A binder for this site on a cyanobacterial S1 peptidase faced a mixed chemical problem. Hydrophobic and aromatic side chains lay beside acidic ones, among loops rich in serine and proline. Covering nonpolar surface releases water favorably, but any charge or backbone group covered along with it needs a new partner.

Target sequence: MRGKLAIILGSLCLGTLAQAQPSPSSSIPIFENVTLSPNFSPDPLTVRGLSGGSVASEKTAGRAETPTGPCVGYVDEQPDHTLVLTGFFQYLSLQVKSNADTVLVVRGPGGSWCNDDYTDRNPGIVGQWLSGTYEIWVGSYKPNTYNPYVIKISDNSQP

Starting minibinder, 76 residues: QLLSKVKLLDLDFINENGKRKIKLVFEVSSGGSSISIKLPYVKEVKDEEFQEVARKTKDLIKSGKVEDLFNFFKPI

This is the structural model for those sequences.
């Protein structure tokens, strides 16, 4: 790595800077916080992050089980995303997709919710959502184990 | 002075031919300029070090220390 990288970066900076471009940023944000109103666009909305951490999900949720499932696995100390819902959602689907097994913890109006297996072993919390501010953690079954994920958020109940 | 703002555009974990790699794409712009440059980095990481490197990566991104992350992945 050292020999090629030093030469390549020098050449890349000089040669590639001649091709520098004013261009838009990537479309998929990492650890993005979002604000959604009913009938938002695009639908589904996607955000990305890295799962995992050292804090037991039960501690973050404040309980071992929730109406949407048990609080298992480990999350980061700080939330991965903040979701602000500006109104009542008769239906909202928040689902995590990853090549690794992940867990989901949500705190917000009315308490906390955990889930670790909604569809195809990916976590999700689906149903009616009150307006307000939600904190979202995506974790792993083992502590200090990190993997990429995508969250898909949709208020369309049809596949 | 080229490095006045550094932004992270992409992050992925890749497994190629049994080798684990972390891919990052940075956008670097100079202060007061509308021109930016995309810098892709791919770093091979030993299996026994991978989760600690991933943990550090997550911590730096979430704490807003993208310049520190860039310097961590930048070759010597």
């Amino acid at each position: 790595m050292r020999g090629k990288l030093a030469i390549i970066l020098g050449s890349l900076c000089l040669g590639t800077l001649a091709q520098a471009q004013p261009s838009p940023s990537s479309s998929i944000p990492i650890f993005e916080n979002v604000t959604l109103s009913p009938n938002f666009s695009p639908d589904p909305l996607t955000v990305r992050g890295l799962s995992g951490g050292s804090v037991a999900s039960e501690k973050t949720a404040g309980r071992a089980e929730t109406p949407t499932g048990p609080c298992v696995g480990y999350v980061d100390e700080q939330p991965d995303h903040t979701l602000v819902l500006t109104g009542f959602f008769q239906y909202l689907s928040l689902q995590v997709k990853s090549n690794a097994d992940t867990v989901l913890v949500v705190r917000g109006p009315g308490g906390s919710w955990c889930n670790d297996d909604y569809t195809d072993r990916n976590p999700g919390i689906v149903g009616q959502w009150l307006s307000g501010t939600y904190e979202i953690w995506v974790g792993s079954y083992k502590p200090n184990t990190y993997n990429p994920y995508v969250i898909k958020i949709s208020d369309n109940s049809q596949p | 002075q080229l490095l006045s703002k550094v932004k992270l555009l992409d992050l992925d974990f890749i497994n190629e031919n049994g080798k684990r790699k972390i891919k990052l794409v940075f956008e670097v712009s100079s202060g007061g300029s509308s021109i930016s440059i995309k810098l892709p980095y791919v770093k091979e990481v030993k299996d026994e070090e991978f989760q600690e490197v991933a943990r550090k990566t997550k911590d730096l991104i979430k704490s807003g220390k993208v310049e520190d992350l860039f310097n961590f992945f930048k070759p010597i």

All structures and outcomes described here were predicted by a model, and none was measured.

The starting binder used its first strand and first helix. On the strand, Leu8 lay against the target's Ile30, Asp10 paired with Arg48, Leu11 touched Leu50, and Phe13 covered Leu50, Asn147 and Pro148. On the helix, Gln51, Ala54 and Arg55 gathered around the target's Tyr146, while Lys58, Ile61 and Lys62 met its Phe31, with the lysines also reaching its Asp76 and Asp80.

The first mutant had proline in place of Leu9 and leucine in place of Ala54, and was predicted to be neutral. Leu9 had only grazed the target, and the proline made no lasting contact. Leu54 kept the target's Tyr146 and also reached Leu50. The binder shifted, however, so that its Leu11 left Leu50 for Phe31 and Gly49, and its Asp10 lost the salt bridge to Arg48. Gains and losses may have cancelled, and the starting design was retained.

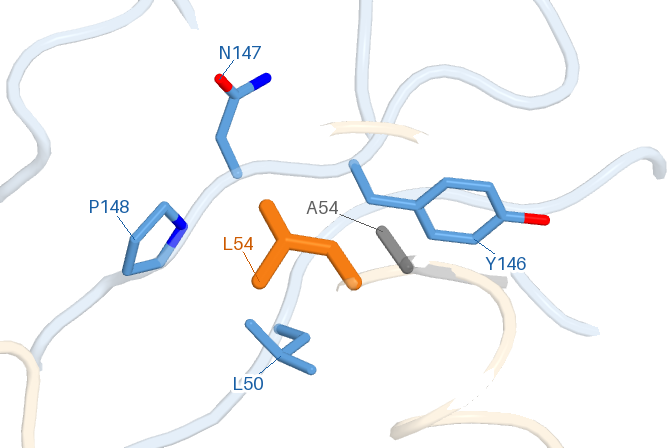
Leucine in place of Ala54 near target Leu50 and Tyr146, with the old side chain gray, the new one orange and target residues blue. Only one of the repeated predictions is pictured each time, with dashes for its possible hydrogen bonds; a bond that most other predictions lack is treated as absent in the text.

Tyrosine in place of Leu11, together with leucine in place of Lys58, gave a large predicted loss. Leu11 had touched the target's Leu50. Lys58 had lain against Phe31, Leu50, Asp76 and Tyr146, donated hydrogen bonds to the backbone of Leu50 and Gly52, and formed a salt bridge with Asp80. A leucine side chain cannot supply those polar bonds, but the mutant could not be placed reliably on the target, and neither change could be blamed alone.

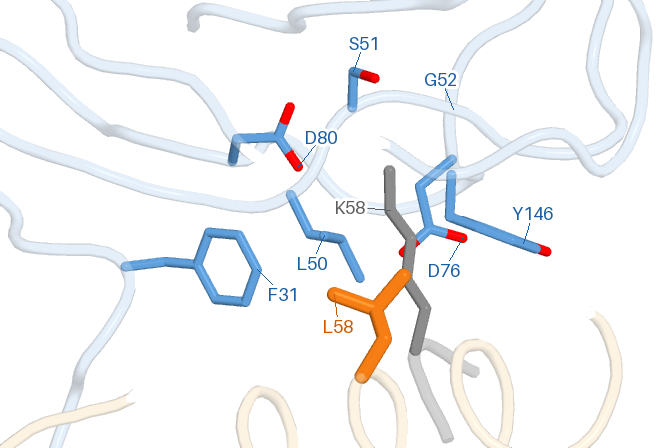
Leucine in place of Lys58, with target Phe31, Leu50, Asp76, Asp80 and Tyr146.

With only tyrosine in place of Lys58, predicted affinity fell sharply. The ring touched the same target side chains that lysine had packed against, as well as Ser51 and Gly52, but the backbone hydrogen bonds and the salt bridge disappeared. Packing was apparently no substitute for an ammonium group among these oxygen atoms.

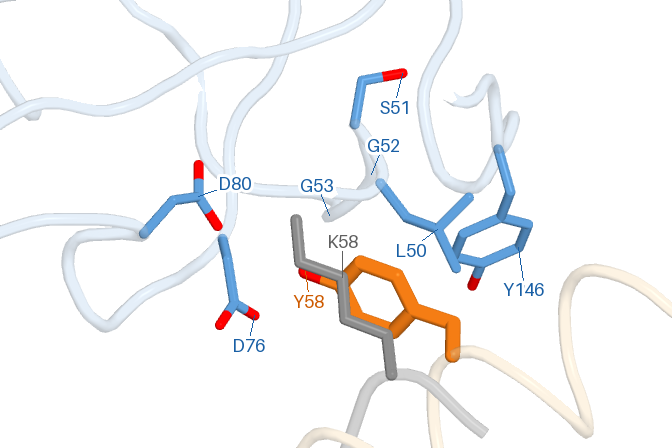
Tyrosine in place of Lys58, with target Leu50, Gly52, Asp76, Asp80 and Tyr146.

A mutant with aspartate in place of Glu27 and glutamate in place of Lys58 was less likely to bind, by the model. Binder position 27, on the second strand, had no stable contact in either form. Glu58 still touched the target's Phe31 and Tyr146, but brought negative charge close to Asp76 and Asp80, and the binder shifted. Repulsion and the missing lysine bonds were plausible causes.

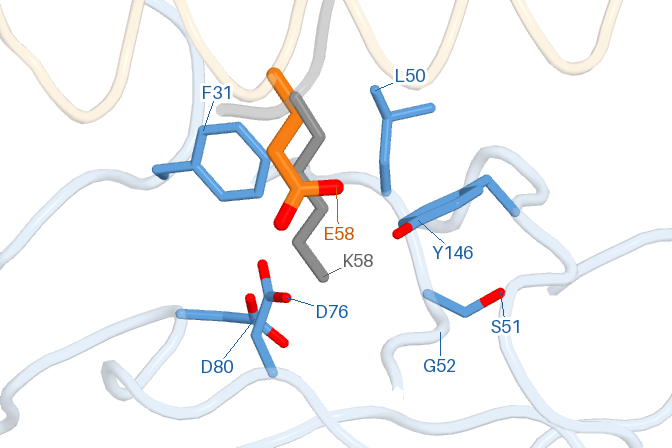
Glutamate in place of Lys58, with target Phe31, Asp76, Asp80 and Tyr146.

Methionine in place of Lys38, combined with isoleucine in place of Lys62, was predicted to be deleterious. Lys38, on the third strand, had merely brushed the target's Pro24. Lys62 had formed salt bridges with Asp76 and Asp80 and hydrogen bonds to the backbone of Gln78 and Pro79, whereas isoleucine only rested against Phe31 and Gln78. Position 62 was thus the likelier source of the loss, although it was not tested alone.

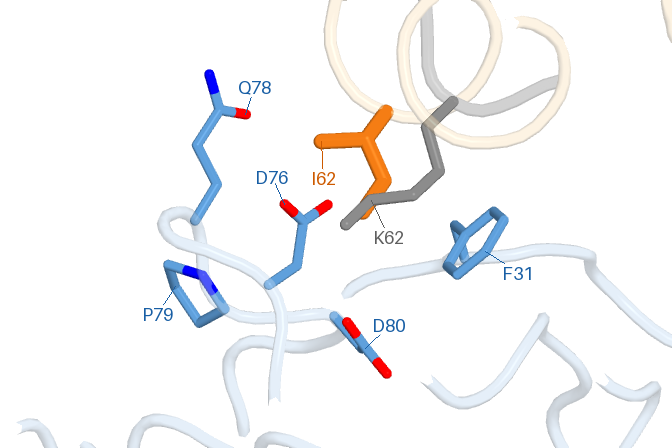
Isoleucine in place of Lys62, with target Phe31, Asp76, Gln78, Pro79 and Asp80.

Isoleucine in place of Ala54 left predicted affinity about the same. Like leucine before it, the larger side chain reached the target's Leu50 as well as Tyr146. As the binder adjusted, its Lys58 gained a salt bridge to Asp76, while its Lys62 lost the hydrogen bonds to Gln78 and Pro79. This looked like an even exchange, and the starting design remained the best so far.

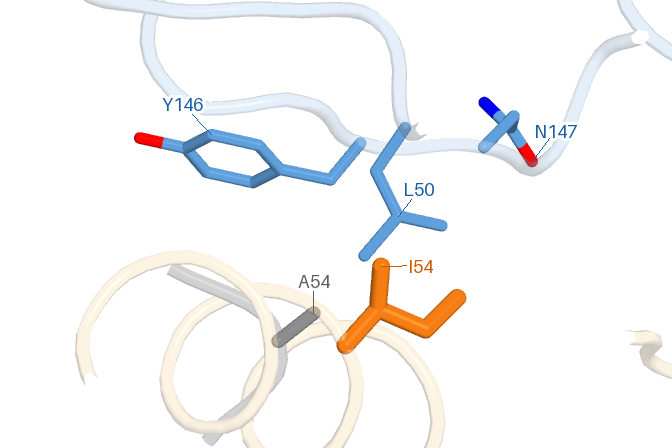
Isoleucine in place of Ala54, with target Leu50, Tyr146 and Asn147.

With isoleucine in place of Leu11, predicted affinity rose. Leucine had touched the target's Leu50, and its isomer, in a shifted pose, touched both Leu50 and Ile30. Isoleucine branches at the beta carbon, a shape that suits strands and that may have fitted better between these hydrophobic neighbors. The change was carried forward.

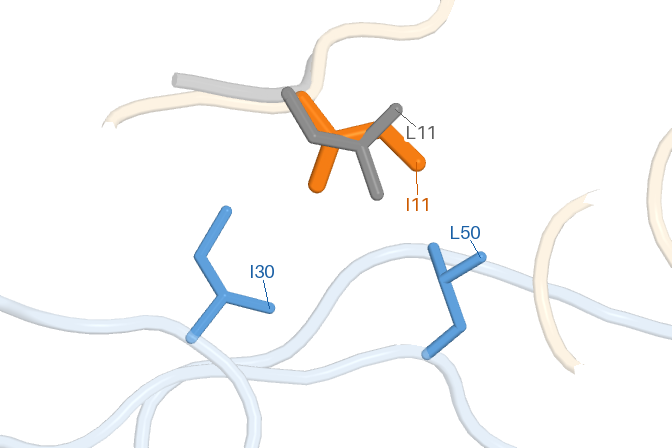
Isoleucine in place of Leu11, with target Ile30 and Leu50.

Phenylalanine in place of Lys7 and proline in place of Leu8 together brought a predicted gain. Lys7 had made no lasting contact, whereas Phe7 lay against the target's Pro29, a commonly favorable pairing of rings. Binder position 8 exchanged packing against the target's Ile30 for a main-chain hydrogen bond with it. Proline has no amide hydrogen, so its carbonyl would have been the acceptor. The binder's Glu27 also gained a hydrogen bond to the target's Ser27. Either change might have been responsible, and both joined Ile11 in the best design so far.

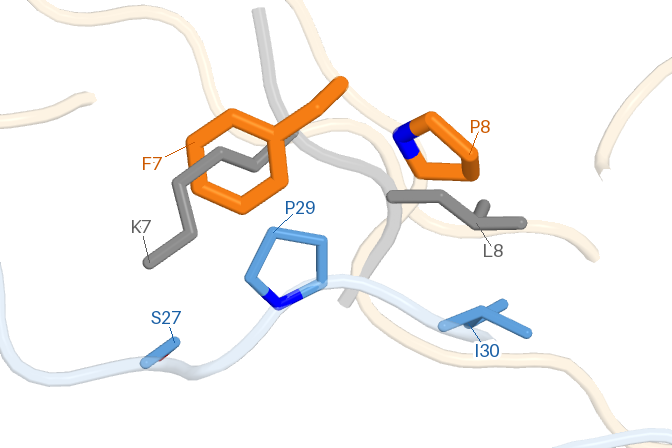
Phenylalanine in place of Lys7 and proline in place of Leu8 near target Ser27, Pro29 and Ile30, with the old binder laid onto the new pose.

On this new background, glutamate in place of Asp12 was predicted to be neutral. Both side chains carried the same charge and only grazed the target's Pro148, so the extra methylene probably had little to act on. Asp12 was retained.

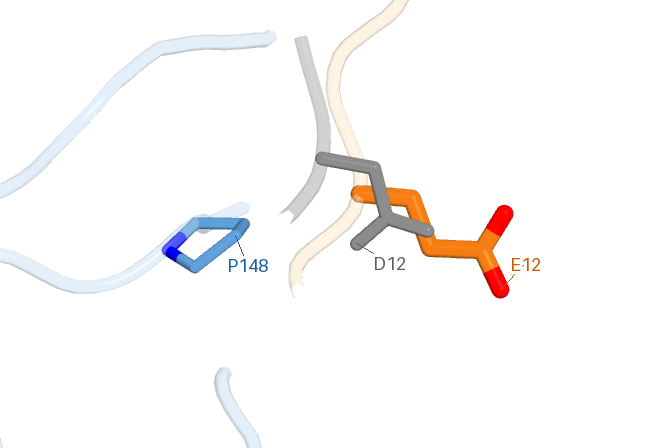
Glutamate in place of Asp12, with target Pro148.

The mutant with methionine in place of Asp10 and serine in place of Glu27 was much less likely to bind, by the model. Asp10 by now made only glancing contact with the target's Ile30 and Arg48, and methionine similarly skimmed Ile28. The binder's Glu27 had formed hydrogen bonds to the target's Ser25 and Ser27, which the shorter serine did not maintain, and the binder adopted a different pose. Those bonds may have mattered, but the two changes were not separated.

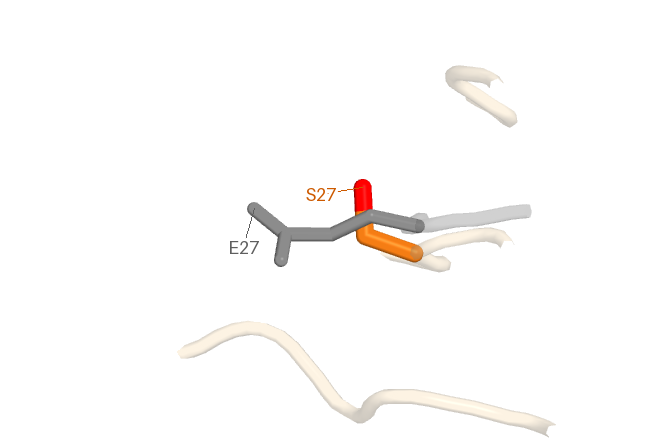
Serine in place of the binder's Glu27, with the old binder laid onto the new pose.

Tyrosine in place of Arg55 produced a predicted loss. Both residues lay against the target's Tyr146, so the contacts did not explain the result. Arginine's charge or flexibility may have contributed something that a neutral ring could not.

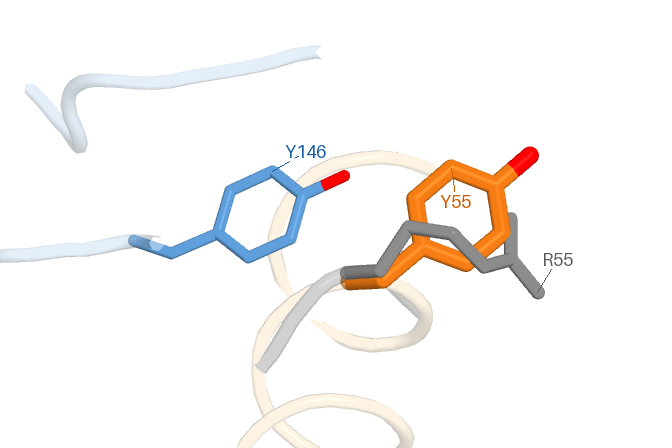
Tyrosine in place of Arg55, with target Tyr146.

When isoleucine in place of Phe13 was combined with tyrosine in place of Arg55, predicted affinity fell steeply. Phe13 had spanned the target's Leu50, Tyr146, Asn147 and Pro148, but isoleucine reached only Pro148. Tyr55 still met Tyr146, although the binder sat differently. Because Tyr55 alone had cost less, the further loss pointed to position 13, where a broad ring presumably covered surface that a compact side chain could not.

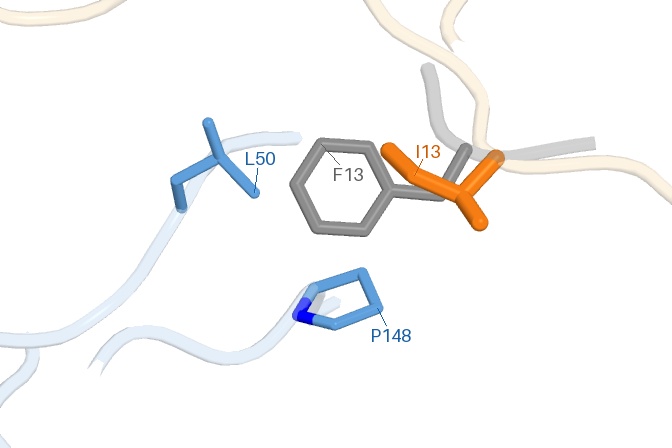
Isoleucine in place of Phe13 near target Leu50 and Pro148, with the old binder laid onto the new pose.

Alanine in place of Tyr41 and methionine in place of Ile76 were together predicted to be deleterious. Neither position, on the third strand and at the chain's end respectively, held a stable target contact before or after. The binder shifted, and its Glu27 lost the hydrogen bond to the target's Ser27. An indirect effect through the binder's own fold was possible, but local contacts offered no explanation.

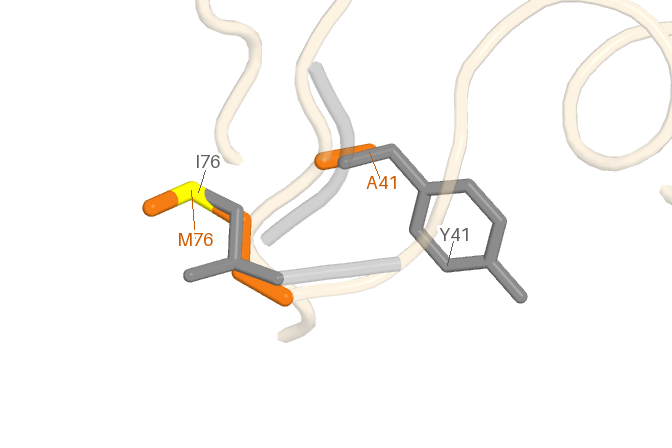
Alanine in place of Tyr41 and methionine in place of Ile76, with the old binder laid onto the new pose.

Isoleucine in place of Leu39, with leucine in place of Glu67, gave neither a predicted gain nor a loss. Position 39, on the third strand, gave up faint contacts with the target's Ile8 and Ala20, and position 67, on the second helix, engaged the target in neither form. Both seemed peripheral, and neither change was kept.

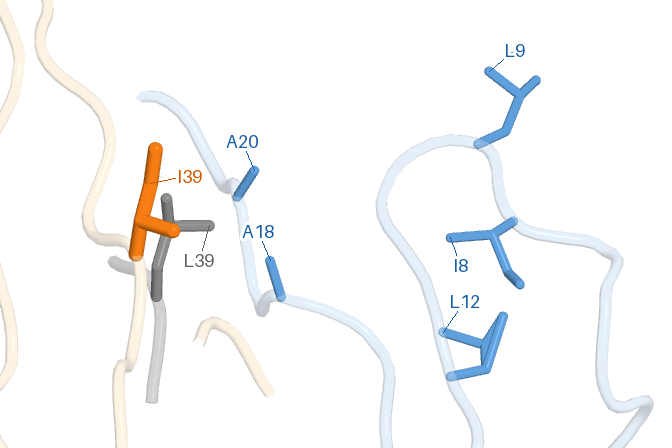
Isoleucine in place of Leu39, with target Ile8, Leu9, Leu12, Ala18 and Ala20.

With methionine in place of Phe7 and leucine in place of Asp12, predicted affinity fell. Methionine failed to hold the ring's contact with the target's Pro29, and the binder took up a different pose. Position 12 stayed marginal, brushing the target's Arg48 instead of Pro148. The lost ring contact was a reasonable suspect, though removal of the charge could also have contributed.

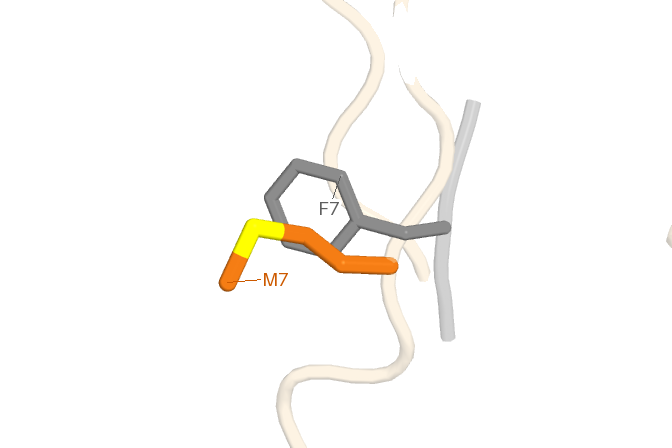
Methionine in place of Phe7, with the old binder laid onto the new pose.

A mutant carrying leucine in place of Val6 and isoleucine in place of Phe13 was less likely to bind, by the model. Position 6 lost only a faint contact with the target's Leu5. Ile13 again touched Pro148 alone, and the binder's Gln51 lost its hydrogen bond to the backbone of Tyr146. This agreed with the earlier evidence for a ring at position 13, without excluding an effect of Leu6.

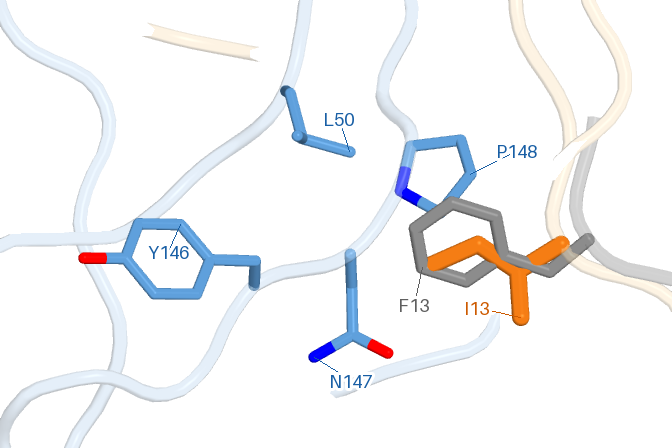
Isoleucine in place of Phe13, with target Leu50, Tyr146, Asn147 and Pro148.

Serine in place of Ala54 and methionine in place of Phe70 led to a predicted loss. In a different pose, Ser54 touched the target's Leu50 as well as Tyr146, while position 70, on the second helix, lost its contact with the target's Ile8. Since larger nonpolar residues had been tolerated at position 54, crowding seemed unlikely. A hydroxyl in nonpolar surroundings, the missing ring, or both might have been responsible.

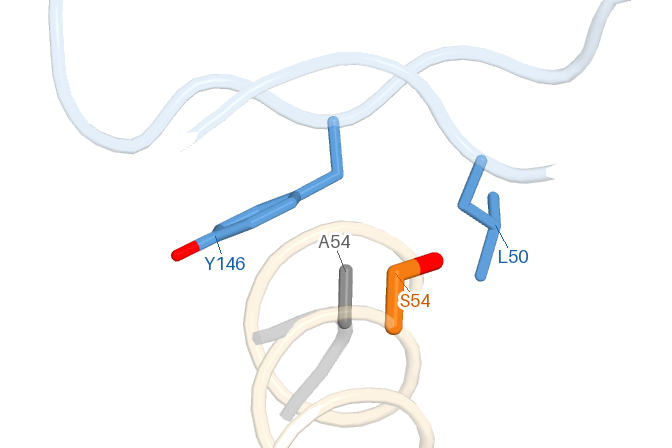
Serine in place of Ala54, with target Leu50 and Tyr146.

Leucine in place of Phe7, paired with threonine in place of Lys58, was predicted to be deleterious. Leucine preserved contact with the target's Pro29. Threonine kept only Phe31 of the lysine's partners, and the binder's Glu27 and Lys62 lost hydrogen bonds to the target's Ser27 and Pro79, respectively. Although not isolated here, the missing ammonium group was an explanation that fitted every replacement of Lys58.

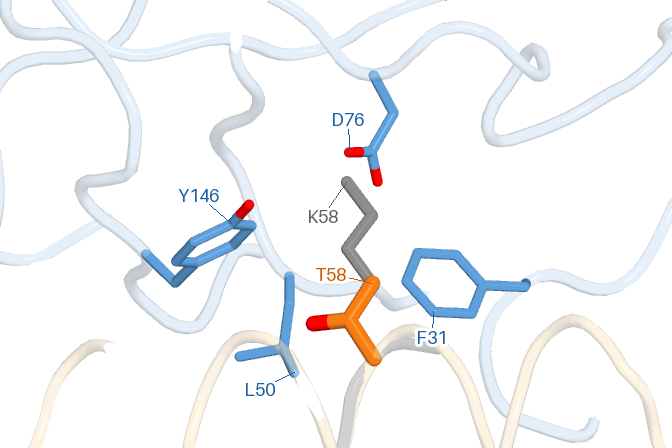
Threonine in place of Lys58 near target Phe31, Leu50, Asp76 and Tyr146, with the old binder laid onto the new pose.

Methionine in place of Arg55 lowered predicted affinity. It still lay against the target's Tyr146, though in a different pose, so that contact again failed to explain the outcome. As both a flexible chain and an aromatic ring had fallen short, arginine's charged, polar tip was probably what they lacked.

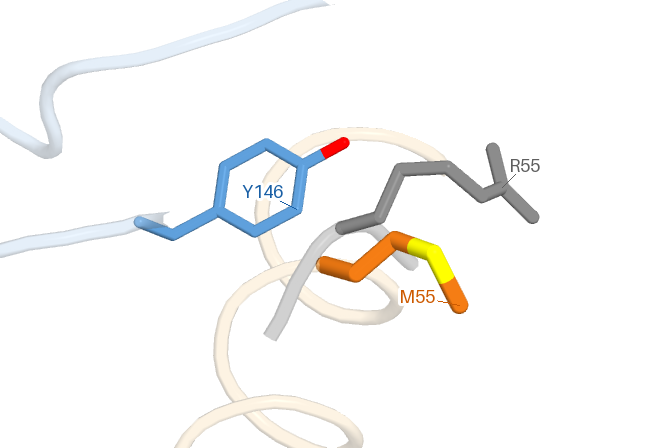
Methionine in place of Arg55, with target Tyr146.

The best design overall therefore had phenylalanine in place of Lys7, proline in place of Leu8 and isoleucine in place of Leu11. It showed a large predicted gain over the start, and its interface was modelled with confidence.

Final sequence: QLLSKVFPLDIDFINENGKRKIKLVFEVSSGGSSISIKLPYVKEVKDEEFQEVARKTKDLIKSGKVEDLFNFFKPI

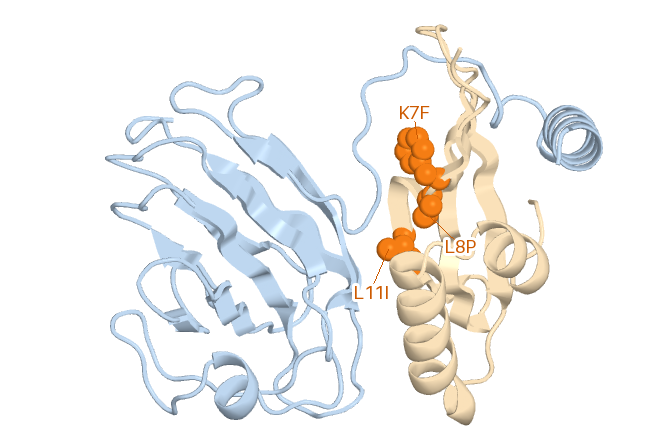
The final complex, with the target pale blue, the binder pale orange and the side chains that differ from the start as orange spheres.

The predictions favored a binder whose first strand followed the target's nonpolar surface, with an aromatic ring at position 7 against Pro29, a main-chain hydrogen bond from Pro8 to Ile30, isoleucine at 11 across Ile30 and Leu50, and a broad ring at 13 over Leu50 and Tyr146 to Pro148. Beside these, the binder's Glu27 and the backbone of its Ser34 and Ser36 formed hydrogen bonds with the target's serine-rich loop, and its Phe70 met the target's Ile8.

On the first helix, the predictions favored lysines at 58 and 62, long enough to lie against the target's Phe31 while delivering positive charge to its aspartates and backbone oxygens. Around the target's Tyr146, they favored arginine at 55 alongside the hydrogen-bonding Gln51, and alanine sufficed at 54, where more bulk brought no predicted gain. The changes to avoid were neutral or acidic residues at 58, uncharged replacements at 55 and probably 62, and a compact side chain in place of the ring at 13.